Researcher: The target is rubrerythrin, a non-heme iron protein, here from archaea, and the binder is a 66-residue minibinder.

Target sequence: MDIEEINFETLFGIAVKSEIESRNVYEYMAEKTKNYLLKDRLKFLANEEKKHEEFLRNYFSKMFPNKELKLPEESPVPLPHIEYDADTPISSILEQSMKAEVAARDYYLSMSKKAEKMGDIELAKGLYYLANMEMGHYHILENELESEKRFEDYDAYWPMMHVGP

Starting binder: MTLKEMKAKLDEEGDKLFDESDRLMKEAYKNGTVEEVNKKFDPGITAYFKASLILRKLIEEEEAAQ

A model of the two together, with the target as the first chain:
Amino acid sequence: MDIEEINFETLFGIAVKSEIESRNVYEYMAEKTKNYLLKDRLKFLANEEKKHEEFLRNYFSKMFPNKELKLPEESPVPLPHIEYDADTPISSILEQSMKAEVAARDYYLSMSKKAEKMGDIELAKGLYYLANMEMGHYHILENELESEKRFEDYDAYWPMMHVGP
Amino acid sequence: MTLKEMKAKLDEEGDKLFDESDRLMKEAYKNGTVEEVNKKFDPGITAYFKASLILRKLIEEEEAAQ
């Protein structure tokens, strides 16, 4: 993706849409899981995405005070869209979320370089720190994925142990 | 050394700073020390962005004057 050719108005819209979708995905998994440790981590991540959305919206308003932020209608293309339904295992959603966090990190680093080239040092630095936070989110998800796979494997074993002769 | 060459060397130093920060951040996420790593690198990151802005403006002025 070459974000050098995309104007900042569009870049902010894509980023905000992605943050909203990530927050919704984390909230969905938090509602679905019965693992309270995972639930607490997902609620923390959802709140982090809300803070990222607030930063982006506030900066957009400062940079474009007379414009309304426009979000893509369905997907934050070129950032990834996470696909799931009621039958999708939480481990699959976690894997997609991990890929989305890496994509977001790369997006914010590229957006940071674009802001630096335009002379907006405050934005460039803020986007750099957002990128670092996305990698923090990636590592949290990575740890939770390992635990979630163990739970899913254990359930598969245990039901077979109760099958009588 | 031209202003563009000075900017390229500054960008090289910036890349080293960003790479070192990223390397330490991997452990910081595991140890809960992310804020400490950010505080450690913030002066250097800020200095890089400020210096980069100055050099870019000087390059633009030089090109406008021929």
């Amino acid at each position: 993706m070459d974000i050098e050719e995309i104007n900042f108005e569009t870049l902010f819209g894509i980023a905000v849409k992605s943050e909203i979708e990530s927050r919704n995905v984390y909230e969905y998994m938090a509602e679905k899981t019965k693992n309270y440790l995972l639930k607490d981590r997902l609620k923390f991540l959802a709140n982090e995405e809300k803070k990222h959305e607030e930063f982006l919206r506030n900066y957009f308003s400062k940079m474009f005070p007379n414009k309304e932020l426009k979000l893509p209608e369905e997907s934050p293309v070129p950032l990834p869209h996470i696909e799931y339904d009621a039958d999708t295992p939480i481990s699959s959603i976690l894997e997609q979320s991990m890929k989305a966090e890496v994509a977001a990190r790369d997006y914010y680093l590229s957006m940071s370089k674009k802001a630096e080239k335009m002379g907006d040092i405050e934005l460039a630095k803020g986007l750099y720190y957002l990128a670092n936070m996305e990698m923090g989110h990636y590592h949290i998800l990575e740890n939770e994925l390992e635990s979630e796979k163990r739970f899913e494997d254990y359930d598969a074993y245990w039901p077979m142990m109760h099958v009588g002769p | 050394m031209t202003l563009k060459e000075m900017k390229a060397k500054l960008d090289e130093e910036g890349d080293k700073l960003f790479d070192e920060s990223d390397r330490l951040m991997k452990e910081a996420y595991k140890n809960g020390t992310v804020e400490e790593v950010n505080k450690k690198f913030d002066p250097g990151i800020t200095a890089y962005f400020k210096a980069s802005l100055i050099l870019r403006k000087l390059i633009e002025e030089e090109e406008a004057a021929q």

What does the site look like?

Modeller: It is mostly helical, running from Ser112 to His139. Glu116 and Lys117 lie near a loop at Gly119, followed by Ile121, Ala124, Lys125, Tyr128, Tyr129 and Asn132. The binder covers it with two helices. Residues we mention above 100 are the target's, and the rest are the binder's. All structures and binding changes here come from computation, with no measurement to confirm them.

Researcher: What happens with Ser21Tyr in helix 1 and Thr46Asp in helix 2?

Modeller: Together they are predicted to strengthen binding, and this mutant becomes the parent, the design to beat. Ser21 hydrogen-bonded to target Tyr128, whereas the larger Tyr21 lies against Tyr128, Tyr129 and Asn132, and binder Asp22 takes up a hydrogen bond to Tyr128. Asp46 replaces threonine's hydrogen bond to Lys125 with a salt bridge. Either mutation could account for the gain.

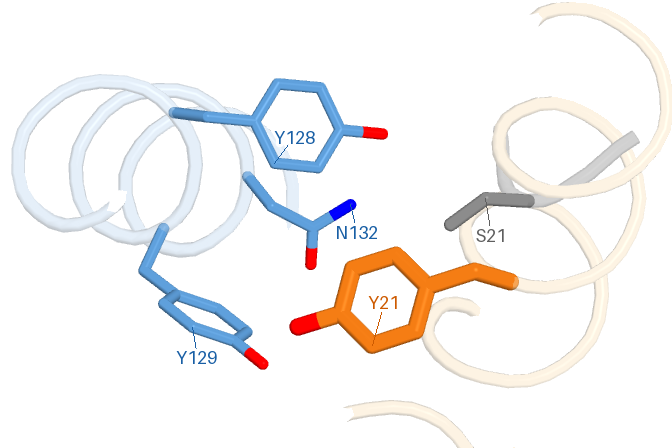
Ser21Tyr beside target Tyr128, Tyr129 and Asn132, with the old side chain gray, the new one orange and target residues blue. Here and below, any dashes link polar atoms that lie close in one sampled model; the description keeps to bonds found in a majority of the models.

Researcher: And Leu53Ala, in helix 2?

Modeller: Predicted affinity falls. Leucine rested on Gly119 and Ile121, but alanine reaches only Ile121. A methyl group is probably too small to cover this patch by the target's loop.

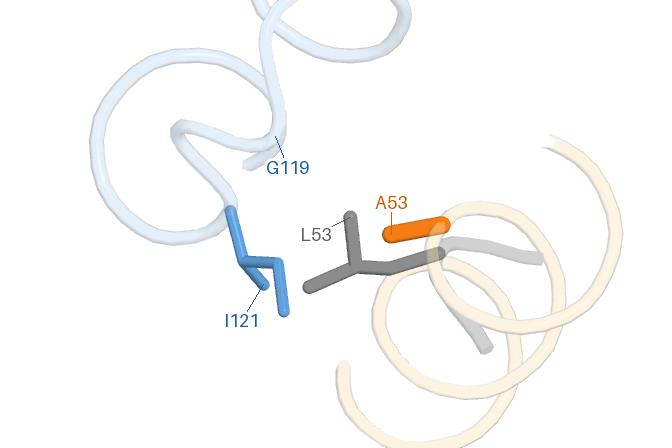
Leu53Ala with target Gly119 and Ile121.

Researcher: What about Leu53Val?

Modeller: Predicted affinity rises, so Val53 is carried forward. Valine keeps Gly119 and Ile121 and also meets Glu116. Its compact, branched shape seems to fit better than leucine's.

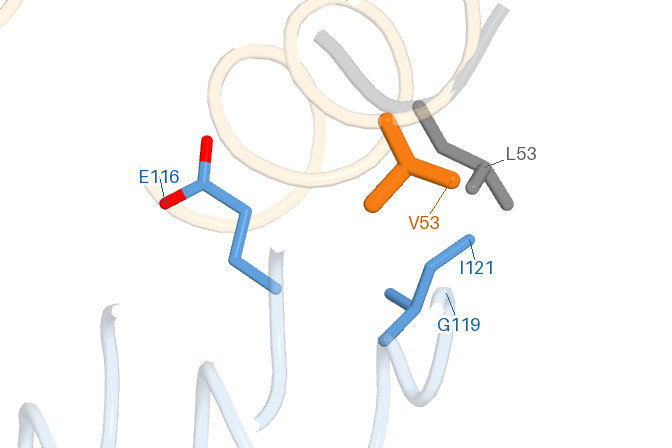
Leu53Val with target Glu116, Gly119 and Ile121.

Researcher: Then Val53Ser?

Modeller: It is predicted to weaken binding greatly. Serine loses Glu116 and Gly119, keeping just Ile121. The position appears to need more nonpolar bulk than serine or alanine offers.

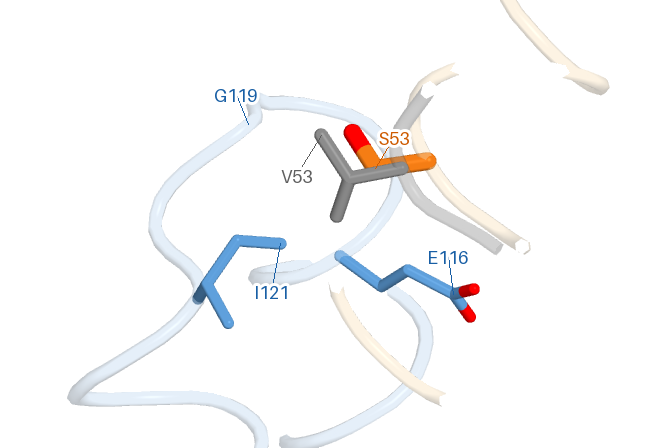
Val53Ser with target Glu116, Gly119 and Ile121.

Researcher: How do Asp42Leu and Ile45Thr fare together in helix 2?

Modeller: Predicted affinity drops sharply. In the parent, Asp42 forms a salt bridge with Lys125 and a hydrogen bond with Tyr129, while Ile45 sits against both and against Tyr128. The mutant cannot be placed reliably, so its contacts are unknown. Losing the charge, the nonpolar bulk or both could be responsible.

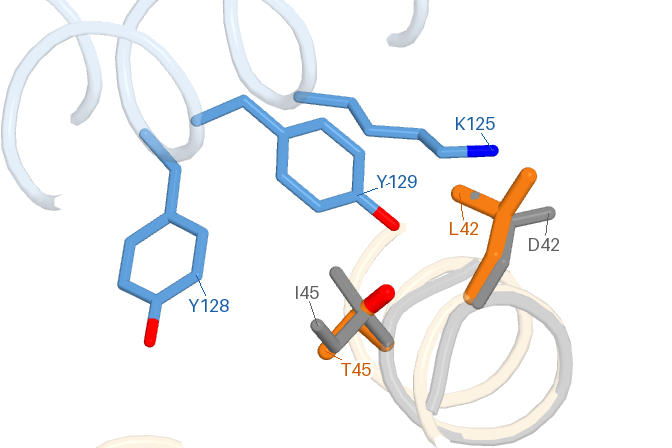
Ile45Thr and Asp42Leu laid onto the parent's pose, with target Lys125, Tyr128 and Tyr129.

Researcher: And Ile45Phe alone?

Modeller: A large loss of affinity is predicted. Phenylalanine touches the same Lys125, Tyr128 and Tyr129, but binder Tyr21 loses its contact with Tyr128. The ring may crowd that neighbor, and new contacts from binder Phe18 to Arg105 and Asn132 do not appear to compensate.

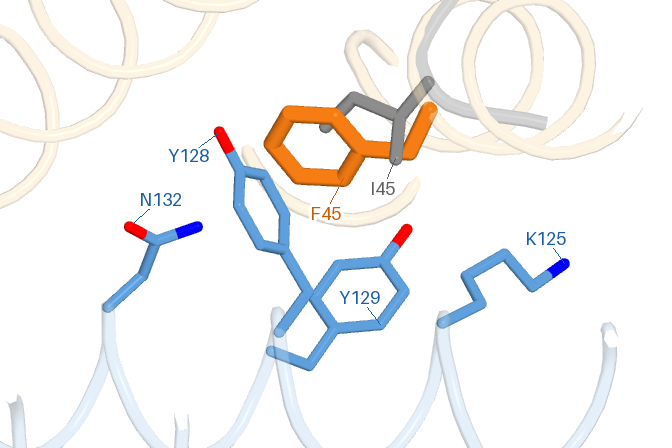
Ile45Phe with target Lys125, Tyr128, Tyr129 and Asn132.

Researcher: What does Tyr21Asn do?

Modeller: It is predicted to weaken binding substantially. Asparagine makes a hydrogen bond to Asn132 but gives up the ring's packing against Tyr128, Tyr129 and Asn132. That broad surface is probably worth more than the polar link.

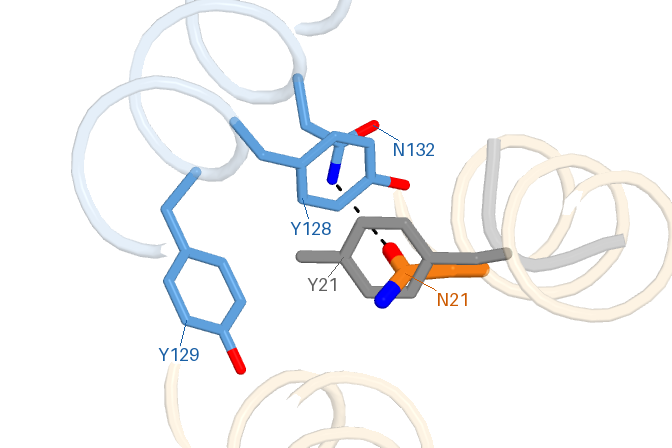
Tyr21Asn with target Tyr128, Tyr129 and Asn132.

Researcher: And Lys26Leu, further along helix 1?

Modeller: Predicted affinity is essentially unchanged, and the parent stays. Both side chains lean on His139 at the edge of the site, so lysine's charge seems dispensable.

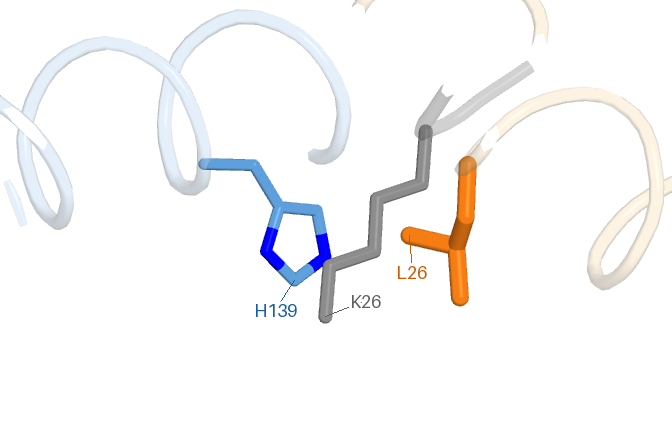
Lys26Leu with target His139.

Researcher: What about Tyr21Ser?

Modeller: Predicted affinity falls steeply. Serine only grazes Asn132 and no longer packs against the target's tyrosines. Since this restores the starting residue while keeping Asp46, it shows that Tyr21 matters in its own right in this parent.

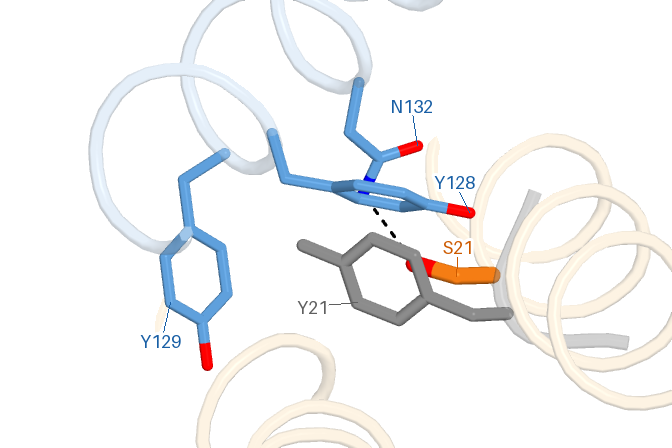
Tyr21Ser with target Tyr128, Tyr129 and Asn132.

Researcher: How about Tyr29Glu in helix 1 with Phe49Tyr in helix 2?

Modeller: The pair is predicted to weaken binding severely. In the parent, Tyr29 covers Gly136 and Ile140, among others, and Phe49 nestles against Ala124, Lys125 and Tyr128. No trustworthy arrangement emerges for the mutant. Both mutations add polarity to packed surfaces, but their effects cannot be separated.

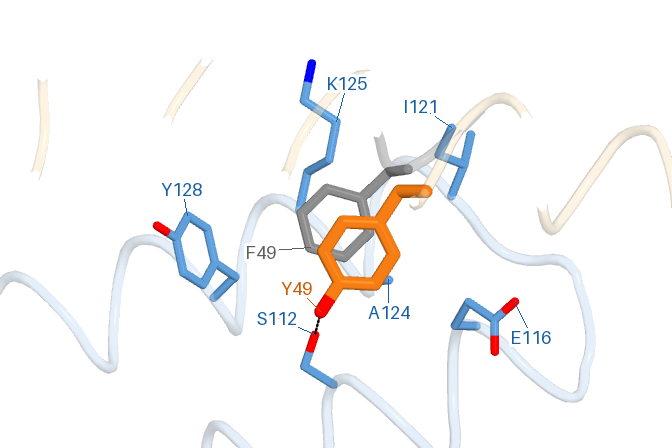
Phe49Tyr with target Ser112, Glu116, Ile121, Ala124, Lys125 and Tyr128.

Researcher: And Glu60Trp, late in helix 2?

Modeller: Predicted affinity declines. Glutamate only brushed Lys117, and tryptophan finds no lasting partner. Losing a weak attraction to the lysine might matter, though the contacts explain little.

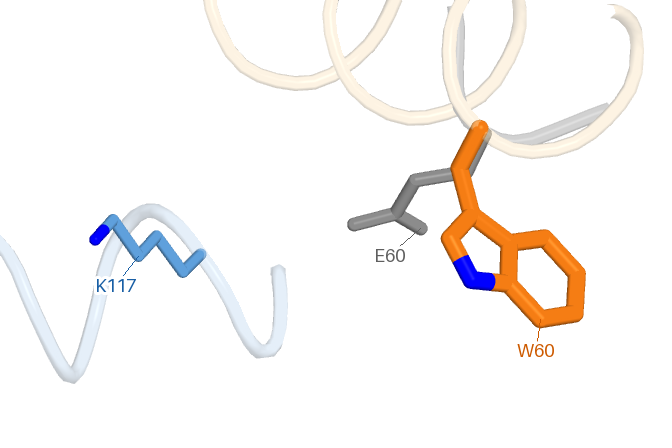
Glu60Trp with target Lys117.

Researcher: What happens with Ile45Val?

Modeller: Binding is predicted to be much weaker. Just one carbon smaller, valine keeps Tyr128 but loses Lys125 and Tyr129. With phenylalanine also faring poorly, this space seems to have tight size limits.

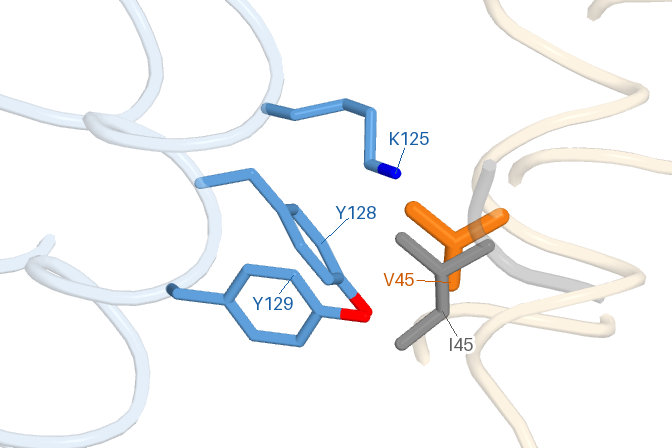
Ile45Val with target Lys125, Tyr128 and Tyr129.

Researcher: And Asp22Asn in helix 1 with Val53Ala?

Modeller: Predicted affinity falls a long way. Residue 22 only skims the target in either form, near Asn132. Ala53 loses Glu116 and Gly119, and binder Lys50 comes off Ile121. That fits the earlier alanine result, but Asp22Asn may contribute too.

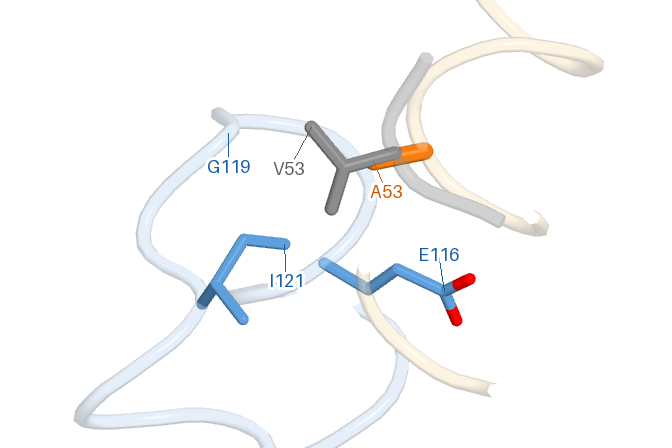
Val53Ala with target Glu116, Gly119 and Ile121.

Researcher: What does Arg56Tyr do in helix 2?

Modeller: It is predicted to strengthen binding, and this mutant is the new parent. Arginine packed only against Lys117 in the previous parent, while tyrosine spans Glu116 and Lys117. Binder Tyr48 also gains a hydrogen bond to Glu116, and Ser52 packs against that glutamate. The ring plausibly covers the carbon stems of both target side chains while removing a positive charge beside Lys117. The gain comes despite binder Lys7 approaching the like-charged Lys113.

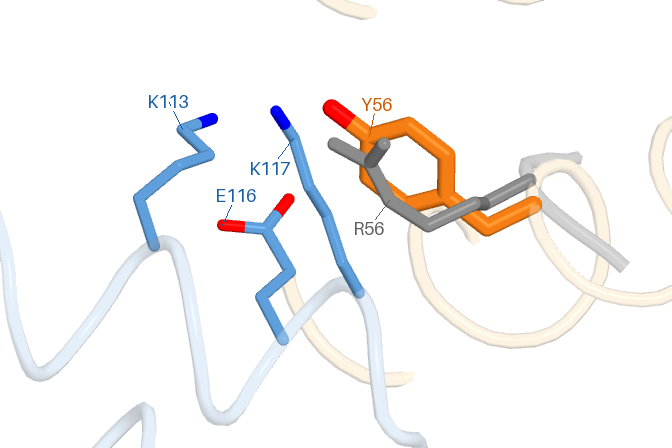
Arg56Tyr with target Lys113, Glu116 and Lys117.

Researcher: And Lys26Glu?

Modeller: Predicted affinity holds about level, so Lys26 remains. Glutamate rests on His139 as lysine and leucine did, suggesting that this contact is indifferent to charge.

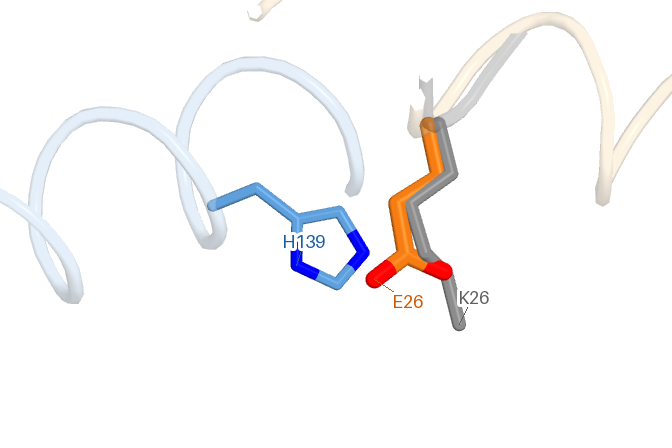
Lys26Glu with target His139.

Researcher: How do Asn38Tyr and Ile45Leu fare, both in helix 2?

Modeller: They are predicted to weaken binding. Tyr38 packs against Tyr129 and Met133, where asparagine hardly reached Tyr129. However, Leu45 loses Lys125 while keeping the two tyrosines, and binder Asp11 comes close to the like-charged Glu116. Those costs may outweigh the added surface, though neither mutation is tested alone.

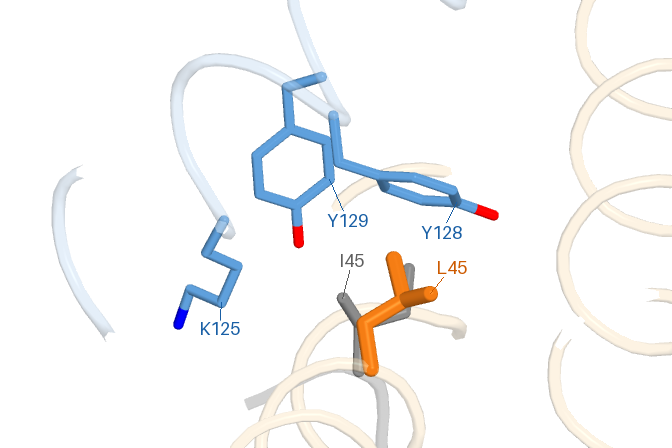
Ile45Leu with target Lys125, Tyr128 and Tyr129.

Researcher: What about Phe49Tyr with Ser52Arg, a helical turn away?

Modeller: Predicted affinity plunges. The parent's Phe49 fits among Glu116, Ala124, Lys125 and Tyr128, and Ser52 hydrogen-bonds to Glu116. The mutant's placement is too uncertain to read contacts from. Both mutants containing Tyr49 behave this way, which casts suspicion on its hydroxyl, but each carries another mutation.

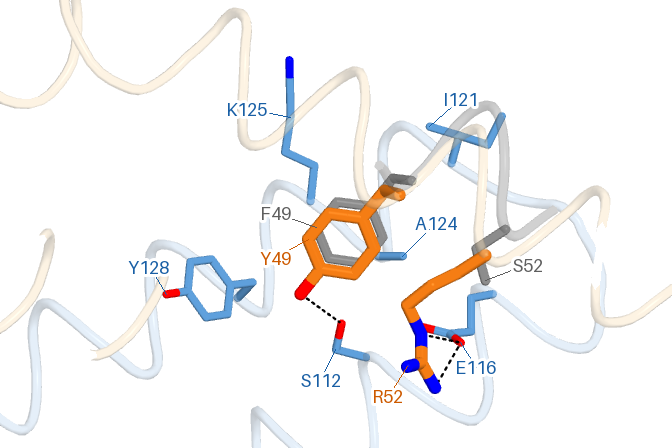
Phe49Tyr and Ser52Arg with target Ser112, Glu116, Ile121, Ala124, Lys125 and Tyr128.

Researcher: And Phe49Leu?

Modeller: It is predicted to weaken binding greatly. Leucine keeps Glu116, Ala124 and Lys125 but trades Tyr128 for Ile121. In helix 1, Asp22 loses its hydrogen bonds to Tyr128 and Asn132, and Met25 leaves Asn132, although Tyr29 gains contacts. The phenyl ring's reach to Tyr128 may help seat both helices.

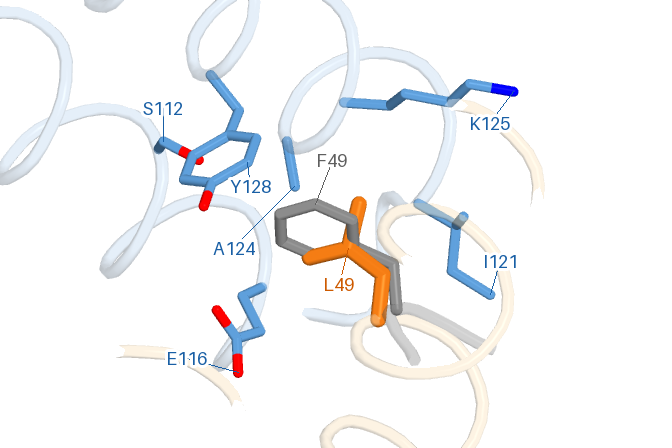
Phe49Leu with target Ser112, Glu116, Ile121, Ala124, Lys125 and Tyr128.

Researcher: Which design comes out best overall?

Modeller: The one carrying Ser21Tyr, Thr46Asp, Leu53Val and Arg56Tyr. Its predicted binding is far stronger than the starting binder's, and its interface is modelled with confidence.

Final binder: MTLKEMKAKLDEEGDKLFDEYDRLMKEAYKNGTVEEVNKKFDPGIDAYFKASVILYKLIEEEEAAQ

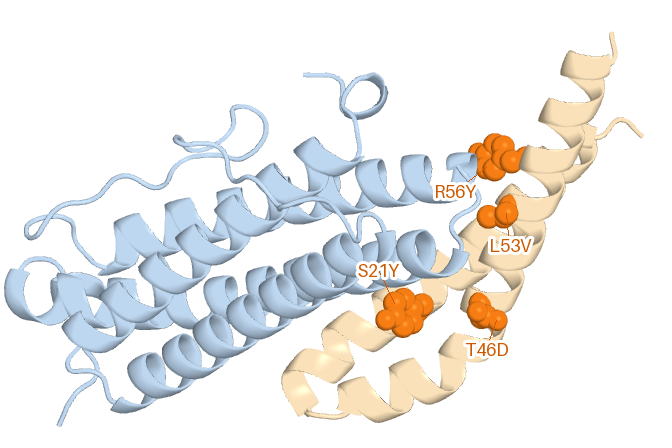
The whole final complex, with the target pale blue, the binder pale orange and side chains that differ from the start as orange spheres.

Researcher: So what does this target want from a binder?

Modeller: The predictions favor closely fitted packing around target Tyr128, Tyr129 and Lys125, supplied by tyrosine at binder position 21, isoleucine at 45 and phenylalanine at 49. Toward the loop, they favor compact, nonpolar valine at 53 and tyrosine at 56 over Glu116 and Lys117. Aspartates at 42 and 46 pair with Lys125, and Asp22, Tyr48 and Ser52 add hydrogen bonds, though none of these is tested alone. Position 26 tolerates either charge or none.

The predictions argue against small polar residues at 21, alanine or serine at 53, a larger or smaller residue at 45, leucine at 49 and tryptophan at 60. Tyrosine at 49 is also suspect, on the evidence of paired mutations only.